The target is a FeoA family protein from Ignavibacteriales.

Target sequence: MNNITLDKARKGNLITIVNLPGGEINAQLIRIGISEGETLACLQRLPGGTIILQKNRQEIAVGYDLAKNIKIILR

Starting nanobody, numbered sequentially along the chain: QVQLQESGGGLVQAGGSLRLSCAASGRTFSLVAIGWFRQAPGKEREFVATVLLSSDYIVYADFVKGRFTLSRDNAKNMVYLQMNSLKPEDTAVYYCGATGKGAVLVLAGFYDYWGQGTQVTVSS

Predicted structure:
């Protein structure tokens, strides 16, 4: 399976979450709408590697260290 | 070490406005984000808004869009939260939080430094 990670997403991409990094952080991510199988828009990739995702009307900022451990598929 | 000091809370009638201030001091050069969270009695700390310091990009919680505005004065190491059209459900202790690691900036658990909080009470 050819997976890339969320840190590679760019403005305008739609991405689908394939794998979360595991552990207690998964529950926190799921509560804010980041779950496996979910499709989100990438609004921006900011300097320093922070990825801005959008789920419905909510923006979610994911820093580089976490983004590189989240597997995605570009749509 | 980073120290955060909130100010500007108080009692206001519904429909009113308040401006909260957060003064950051200490080793602020390593910070990635400074943001506002709030906590009502019996509830978890809830994300309100945050600014990413390297880009000045601002993220707001959905429930406050159009009513709250976050702004920043780099020269004074100040972050402000202008709160307009206040509702009784906005009643909470408002906390300024800061992080140098920047994992998920809408989650309180990723913030390392906190102020003492400032009470906002909105009467009906």
């Amino acid at each position: 399976m050819n997976n890339i990670t969320l840190d590679k997403a760019r403005k305008g991409n739609l991405i689908t979450i394939v794998n979360l990094p595991g552990g207690e952080i998964n529950a926190q991510l799921i509560r804010i709408g980041i779950s496996e199988g979910e499709t989100l828009a990438c609004l921006q990739r900011l300097p320093g590697g922070t990825i801005i995702l959008q789920k419905n009307r909510q923006e979610i900022a994911v820093g580089y260290d976490l983004a590189k451990n989240i597997k995605i598929i570009l749509r | 070490q980073v120290q955060l000091q909130e100010s500007g809370g108080g009692l206001v009638q519904a429909g009113g406005s308040l401006r909260l201030s957060c003064a950051a001091s200490g080793r602020t050069f390593s910070l990635v984000a400074i943001g506002w969270f709030r906590q009502a009695p019996g509830k978890e700390r809830e994300f309100v808004a945050t600014v990413l310091l390297s880009s000045d990009y601002i993220v707001y919680a959905d429930f406050v869009k159009g009513r709250f505005t976050l702004s920043r004065d780099n020269a004074k190491n100040m972050v402000y939260l202008q709160m307009n059209s206040l509702k009784p459900e906005d009643t909470a202790v408002y906390y300024c939080g800061a992080t140098g690691k920047g994992a998920v900036l809408v989650l309180a658990g990723f913030y390392d430094y906190w102020g003492q909080g400032t009470q906002v009470t909105v009467s009906s």

The structures and binding effects described here are computed predictions, plausible but never measured.

## Design 1: Gly102Ala

Gly102, in the binder's CDR3 loop, makes a backbone hydrogen bond with target Gly63. Probably, Gly102Ala leaves the binder holding the target less tightly. Alanine rests against Gly63 but loses the bond, and its methyl group has no polar atom to offer instead, which may explain the cost. The starting design remains the parent.

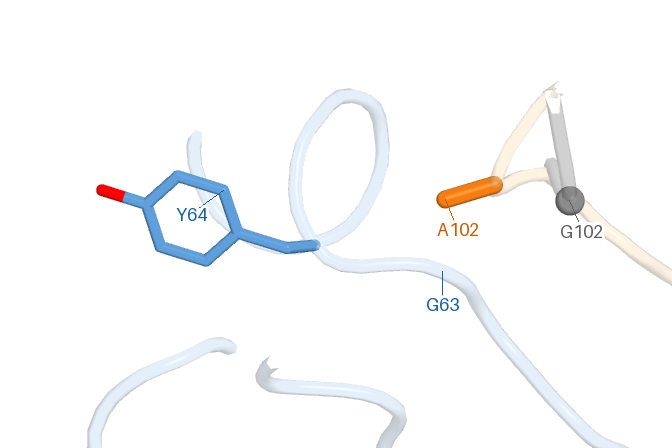
Gly102Ala near target Gly63 and Tyr64, with the old side chain gray, the new one orange and target residues blue. In every panel, a dashed line is a polar contact in that particular model; some don't hold up in repeat predictions, and the text doesn't count them.

## Design 2: Leu105Arg/Leu107Ile

In CDR3, Leu105 touches target Ala61 and bonds to its backbone, while Leu107 lies against Gln28 and Ile32 on a target helix. Carrying Leu105Arg/Leu107Ile, the binder is predicted to attach about as firmly. Both positions keep their contacts, and arginine adds a hydrogen bond to target Thr50. However, binder Leu52 leaves Thr50 and Gly102 loses its backbone bond, so gains and losses may cancel. The parent stays.

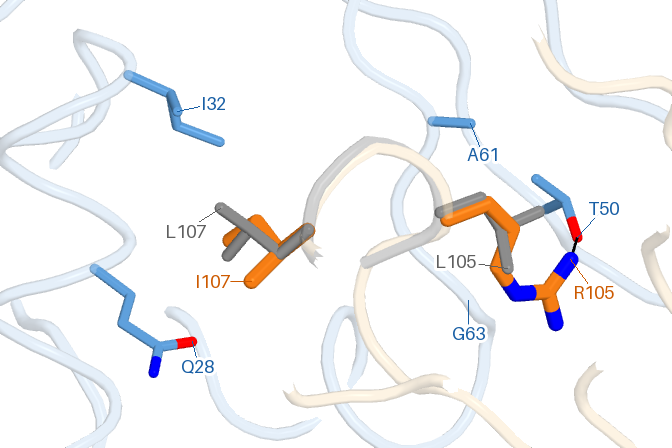
Leu105Arg/Leu107Ile with target Gln28, Ile32, Thr50, Ala61 and Gly63.

## Design 3: Tyr57Pro/Leu105Trp/Leu107Phe

The same CDR3 leucines change along with CDR2's Tyr57, which covers target Gln44, Leu46 and Ile52 and hydrogen-bonds to Glu59. This variant shows a large predicted loss in affinity and is dropped. No reliable bound structure emerges. Proline cannot reproduce tyrosine's reach or hydroxyl, and the bulkier CDR3 residues may also crowd the interface.

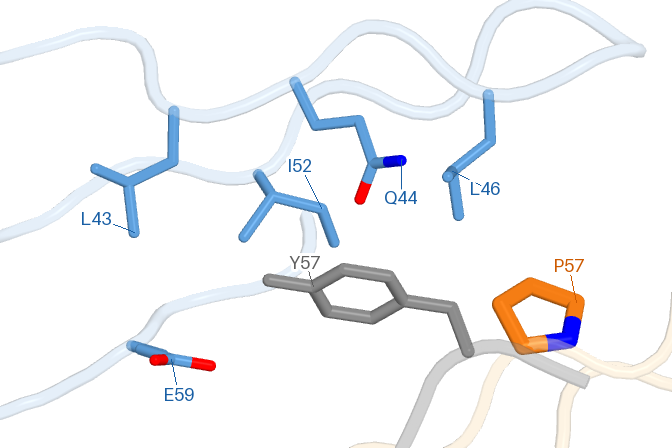
Tyr57Pro with target Leu43, Gln44, Leu46, Ile52 and Glu59.

## Design 4: Gly102Ala/Leu107Lys

Gly102, the backbone partner of target Gly63, changes with Leu107, which touches target Gln28 and Ile32. Probably, the pair leaves the binder gripping far less tightly. Its placement is too uncertain to read contacts. Alanine alone costs less, so a charged lysine beside the hydrophobic Ile32 likely adds to the damage. The parent is unchanged.

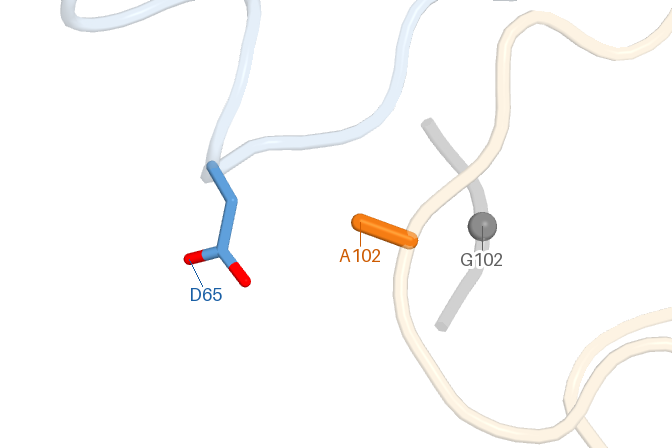
Gly102Ala near target Asp65, with the variant laid onto the earlier design's pose.

## Design 5: Gly102Asp/Gly109Ile

Gly102 bonds to target Gly63, whereas Gly109, also in CDR3, has no steady contact. Carrying Gly102Asp/Gly109Ile, the binder is expected to attach more firmly. Aspartate touches Gly63 and hydrogen-bonds to the backbone of target Tyr64, while isoleucine reaches target Gln28. Binder Val104 also meets target Leu66, although Leu105 stops packing on Ala61. Either the new bond or the added buried surface could be responsible. This becomes the parent.

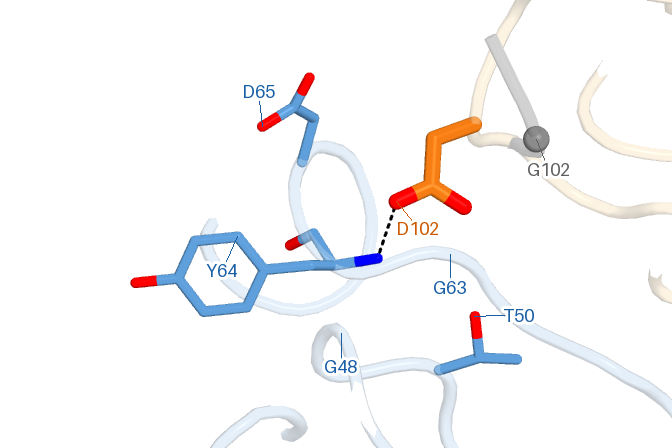
Gly102Asp with target Gly48, Thr50, Gly63, Tyr64 and Asp65.

## Design 6: Leu52Phe/Ser55Asp

In CDR2, Leu52 rests on target Thr50, and Ser55 grazes target Leu46. Variant Leu52Phe/Ser55Asp shows a predicted loss in affinity. Yet phenylalanine spreads over target Leu46, Thr50 and Ala61, aspartate touches Pro47, and binder Asp102 gains contacts with target Tyr64 and Asp65. These additions do not explain the loss, and neither substitution is kept.

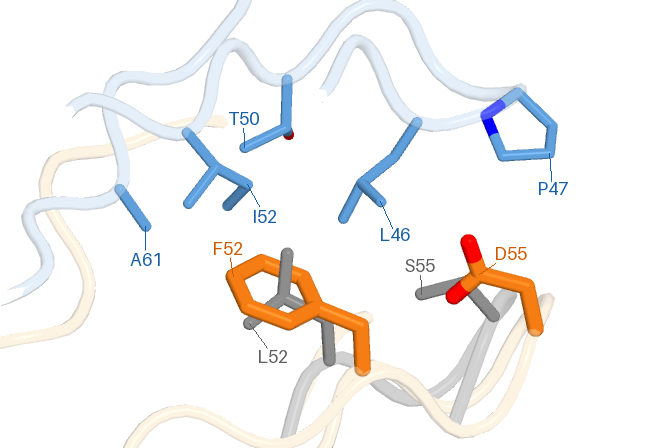
Leu52Phe/Ser55Asp with target Leu46, Pro47, Thr50, Ile52 and Ala61.

## Design 7: Leu52Gly/Tyr57Ile/Val106Leu

Leu52 and Tyr57 cover the target's strands from Gln44 to Ile52, and CDR3's Val106 touches target Ile60. Probably, these substitutions leave the binder much more loosely bound. The model cannot place it with confidence. Removing both a leucine side chain and an aromatic ring plausibly strips CDR2 of its grip, though Leu106 may contribute. The parent stands.

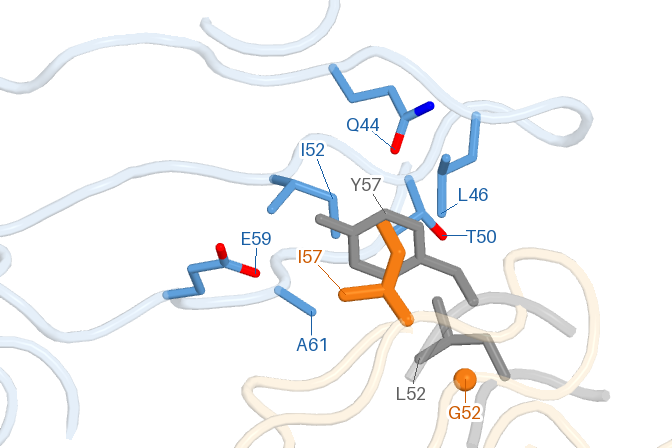
Tyr57Ile and Leu52Gly with target Gln44, Leu46, Thr50, Ile52, Glu59 and Ala61.

## Design 8: Leu52Phe/Leu105Ile

Leu52 touches target Thr50, and Leu105 makes a backbone bond with target Ala61. Carrying Leu52Phe/Leu105Ile, the binder is predicted to attach less firmly and is set aside. Phenylalanine again reaches target Leu46, Thr50 and Ala61, while isoleucine touches Ala61 without the bond. Branching close to the backbone may disturb that pairing, but Phe52, shared with design 6, is also suspect.

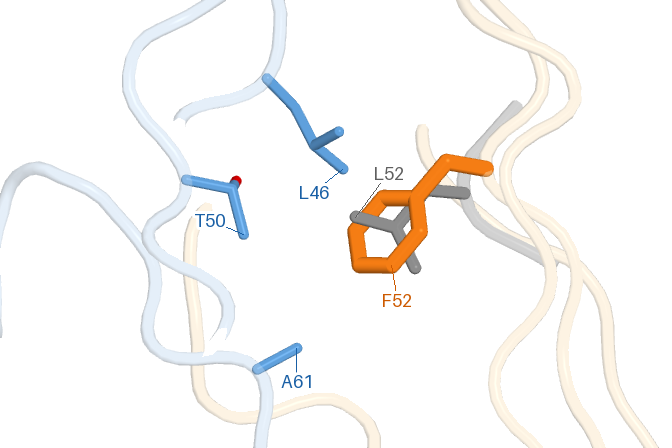
Leu52Phe with target Leu46, Thr50 and Ala61.

## Design 9: Leu52Phe/Tyr57Ala/Phe110Trp

Leu52 sits on target Thr50, Tyr57 spans target Gln44, Leu46, Ile52 and Glu59, and CDR3's Phe110 lies against target Ile25. The computed result for this variant is a large loss in affinity, with no dependable binding geometry. Replacement of Tyr57 is a recurring suspect, although it is again mixed with other substitutions. The parent stays.

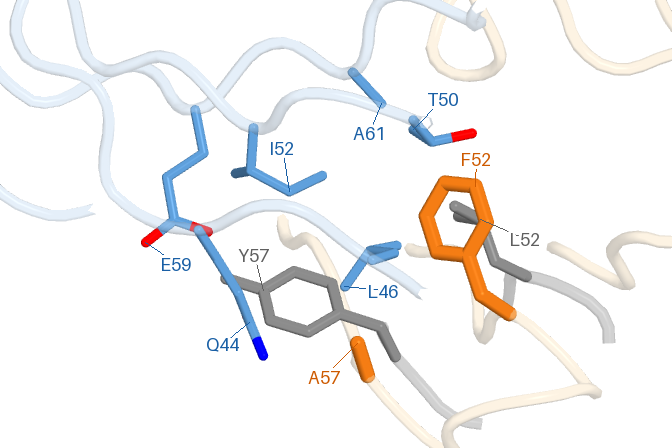
Tyr57Ala and Leu52Phe with target Gln44, Leu46, Thr50, Ile52, Glu59 and Ala61.

## Design 10: Tyr57Asn

Tyr57, with its ring on target Gln44, Leu46 and Ile52 and its bond to Glu59, now changes alone. Probably, Tyr57Asn leaves the binder holding far less tightly. Asparagine retains only Leu46. Although polar, it seems too short to cover the hydrophobic patch or reach Glu59. This isolates the importance of Tyr57, which is retained.

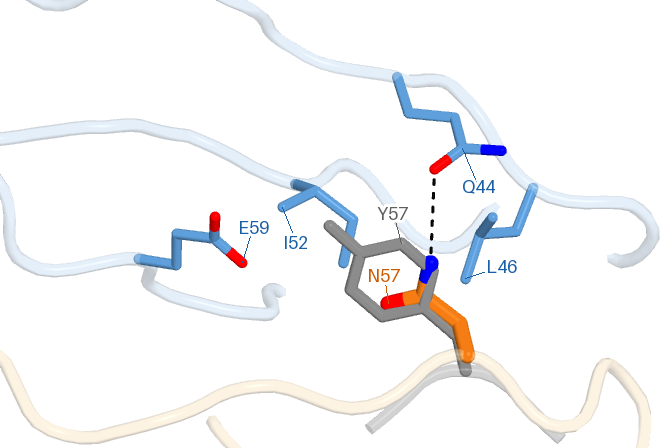
Tyr57Asn with target Gln44, Leu46, Ile52 and Glu59.

## Design 11: Leu52Ser/Asp102Val/Leu105Met

Leu52 touches target Thr50, Asp102 engages target Gly63 and Tyr64, and Leu105 bonds to target Ala61. Carrying these substitutions, the binder is expected to attach much less firmly. Methionine keeps the bond and packs on Ala61, but serine and valine only skim the target, and binder Ile109 leaves target Gln28. Loosening both loops together is a likely cause. Nothing is carried forward.

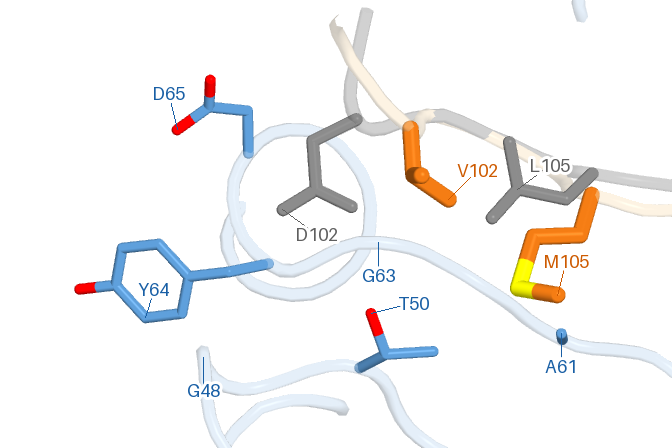
Asp102Val and Leu105Met with target Gly48, Thr50, Ala61, Gly63, Tyr64 and Asp65.

## Design 12: Asp102Gly/Ala103Lys

Asp102 hydrogen-bonds to target Tyr64, and its neighbour Ala103 to target Gly63. Variant Asp102Gly/Ala103Lys shows little predicted change in affinity. Glycine makes only glancing contact, while lysine preserves the backbone bond. Binder Leu105 regains packing on target Ala61 as Val104 loses target Leu66. Aspartate therefore seems dispensable here, unless lysine compensates for it. The parent is kept.

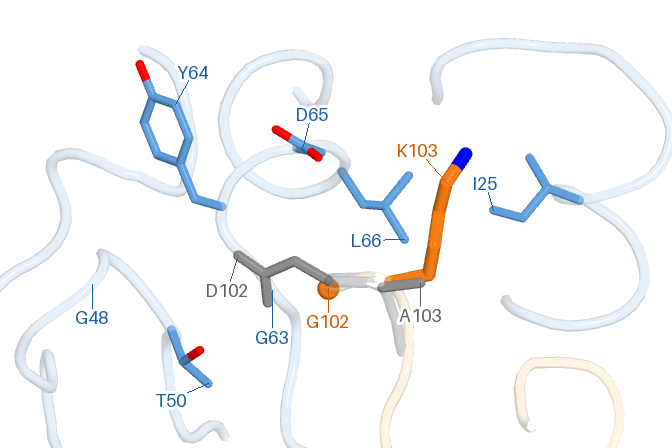
Asp102Gly/Ala103Lys with target Ile25, Gly48, Thr50 and Gly63 through Leu66.

## Design 13: Val32Phe/Asp56Gly/Leu105Phe

Val32 in CDR1 and Asp56 in CDR2 have no steady target contact, while Leu105 bonds to target Ala61. Probably, these substitutions leave the binder gripping more tightly. Phe105 keeps that bond and lies across target Thr50, Ala61 and Gly63, while binder Leu52 eases off Thr50. Such small residues plausibly leave room for a flat ring. Phe32 and Gly56 still make no steady contact but could help by shaping the loops. All three enter the parent.

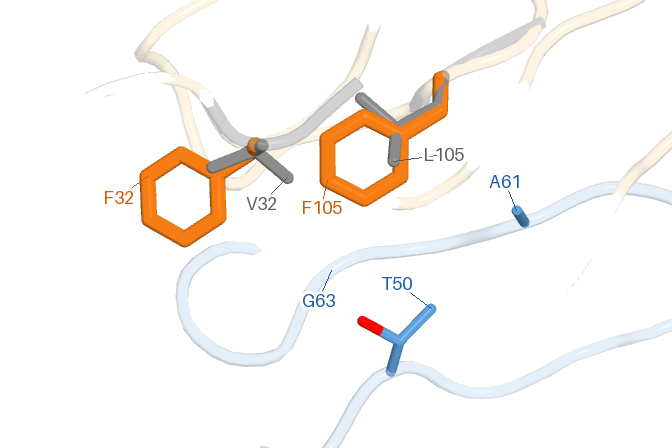
Leu105Phe and Val32Phe, with target Thr50, Ala61 and Gly63.

## Design 14: Ser54Thr

Ser54 in CDR2 brushes target Pro47. Carrying Ser54Thr, the binder is predicted to attach with about equal firmness. Threonine is just as marginal, although binder Ser55 now settles on target Leu46. An extra methyl group at the rim presumably buries little, and the parent keeps serine.

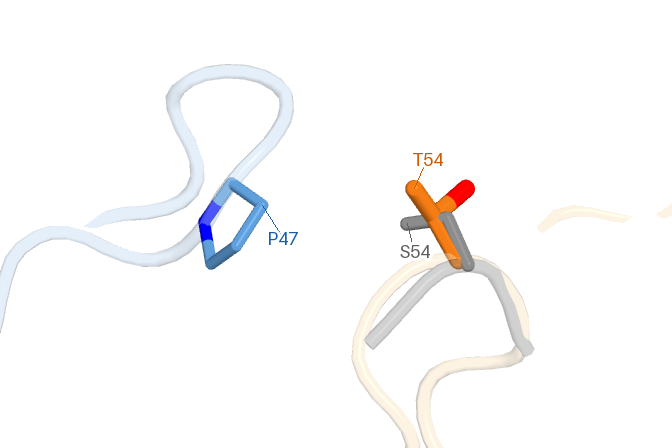
Ser54Thr beside target Pro47.

## Design 15: Leu52Tyr

In this parent, Leu52 only lightly touches target Leu46, Thr50, Ile52 and Ala61. Variant Leu52Tyr shows a large predicted loss in affinity and is discarded. Tyrosine packs on Leu46 and Thr50 and hydrogen-bonds to Thr50 and the Pro47 backbone, so the contacts do not account for the result. Together with the Phe52 designs, this suggests that a ring here strains the surrounding fit.

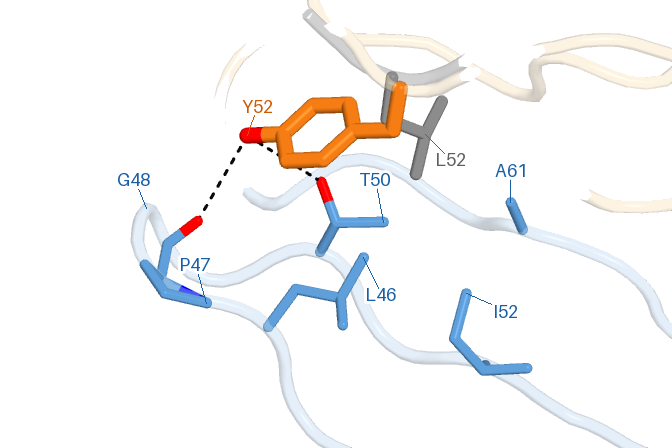
Leu52Tyr with target Leu46, Pro47, Gly48, Thr50, Ile52 and Ala61.

## Design 16: Ala103Tyr

Ala103 engages target Gly63 through its backbone alone. Probably, Ala103Tyr leaves the binder holding more tightly. Tyrosine keeps that bond and adds packing on target Ile25, Asp65 and Leu66, likely covering hydrophobic surface beyond alanine's reach. Binder Leu52 and Ser55 also settle onto target Thr50 and Leu46, and Asp102 gains a backbone bond with Asp65. This becomes the parent.

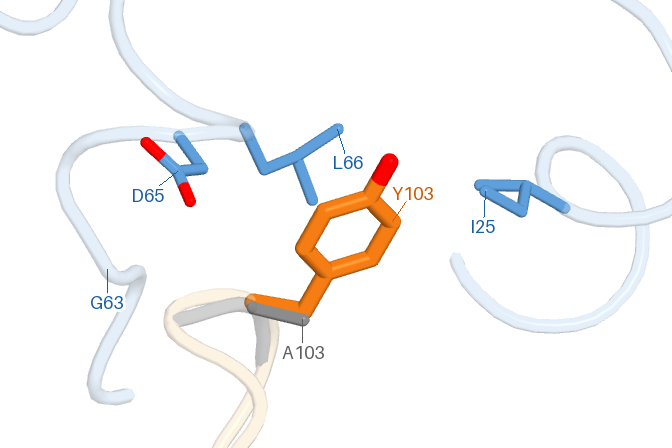
Ala103Tyr with target Ile25, Gly63, Asp65 and Leu66.

## Design 17: Asp102Pro/Tyr103Asn/Ile109Val

Asp102 lies along target Gly63, Tyr64 and Asp65, close to the last one's like charge. Tyr103 covers target Ile25, Asp65 and Leu66, and Ile109 touches target Gln28. Carrying these substitutions, the binder is expected to attach far less firmly. Proline has backbone bonds with Tyr64 and Asp65, but asparagine keeps only the Gly63 bond, valine scarcely reaches Gln28, and CDR2 loosens. The combined loss of packing likely outweighs any relief of charge repulsion. The parent stands.

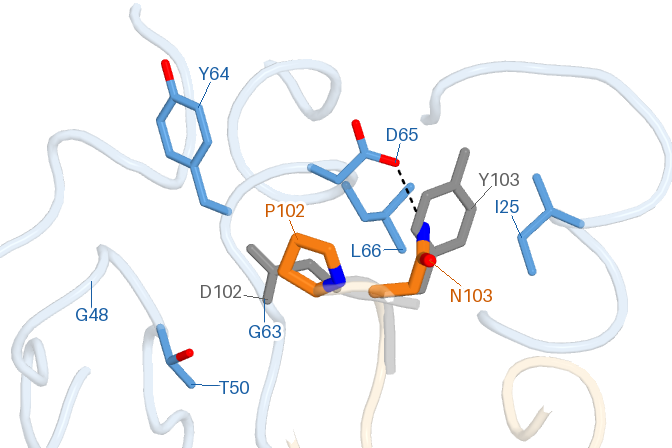
Asp102Pro and Tyr103Asn with target Ile25, Gly48, Thr50 and Gly63 through Leu66.

## Design 18: Tyr103Asp

Tyr103, resting on target Ile25, Asp65 and Leu66, changes alone. Variant Tyr103Asp shows a predicted loss in affinity. The backbone bond with Gly63 survives but the packing disappears, which supports a role for the ring. A negative charge near Asp65 may also be unwelcome. Tyrosine stays.

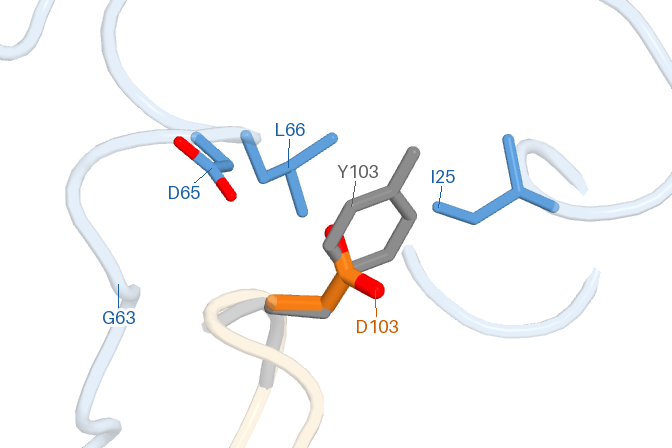
Tyr103Asp with target Ile25, Gly63, Asp65 and Leu66.

## Design 19: Ser55Ala/Tyr57Phe/Tyr103Arg

Ser55 touches target Leu46, Tyr57 covers the neighbouring strand surface and bonds to target Glu59, and Tyr103 spans target Ile25, Asp65 and Leu66. Probably, these substitutions leave the binder less tightly bound. Alanine keeps Leu46, but phenylalanine loses Gln44 and the Glu59 bond, arginine misses Ile25, and binder Leu52 leaves target Thr50. Either tyrosine replacement could explain the drop, and the parent is retained.

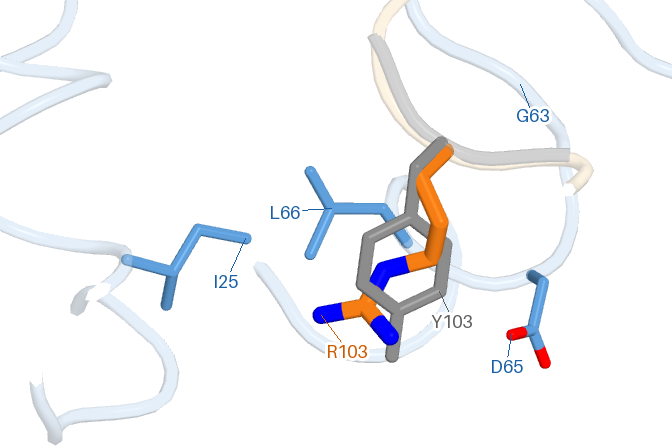
Tyr103Arg with target Ile25, Gly63, Asp65 and Leu66.

## What the target favors

The best overall is design 16, which carries Val32Phe/Asp56Gly/Gly102Asp/Ala103Tyr/Leu105Phe/Gly109Ile. It has a confidently modelled interface and is predicted to bind far better than the start.

Final sequence: QVQLQESGGGLVQAGGSLRLSCAASGRTFSLFAIGWFRQAPGKEREFVATVLLSSGYIVYADFVKGRFTLSRDNAKNMVYLQMNSLKPEDTAVYYCGATGKDYVFVLAIFYDYWGQGTQVTVSS

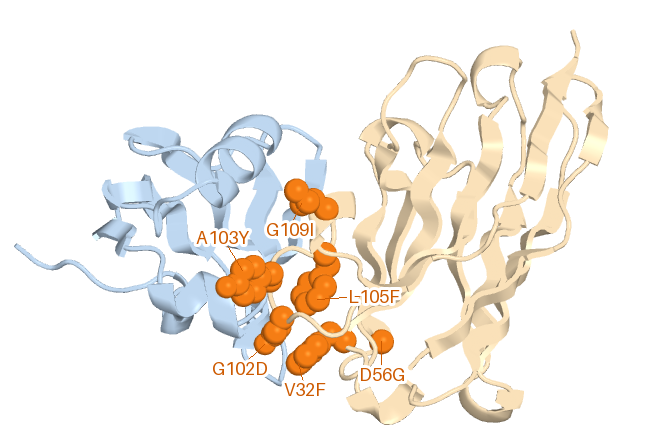
The final complex, with the target pale blue, the binder pale orange and side chains that differ from the start as orange spheres.

The predictions favor a CDR3 whose backbone pairs with target Ala61 and Gly63 while its side chains cover the surface alongside. Tyrosine suits binder position 103, over target Ile25 and Leu66. Phenylalanine appears to suit 105, although it is never tested alone. Position 102 accommodates aspartate or glycine, and does less well in designs with nonpolar side chains there. Hydrophobic residues at 107, 109 and 110 meet the target helix at Ile25, Gln28 and Ile32, while Val106 covers target Ile60.

In CDR2, the predictions favor tyrosine at 57, with its ring on target Leu46 and Ile52 and its hydroxyl available to Glu59, and a medium-sized leucine at 52. The framework contributes too, though it is never varied: binder Asp62 and Glu44 form salt bridges with target Arg57 and Arg31, respectively, and binder Val59 and Tyr60 engage target Glu59 and Gln58.

The predictions argue against shrinking either key tyrosine, placing a ring at 52 or, more tentatively, putting a charge at 107. They also caution against judging a substitution by its added contacts alone, since Tyr52 gains both packing and hydrogen bonds yet fares far worse than leucine.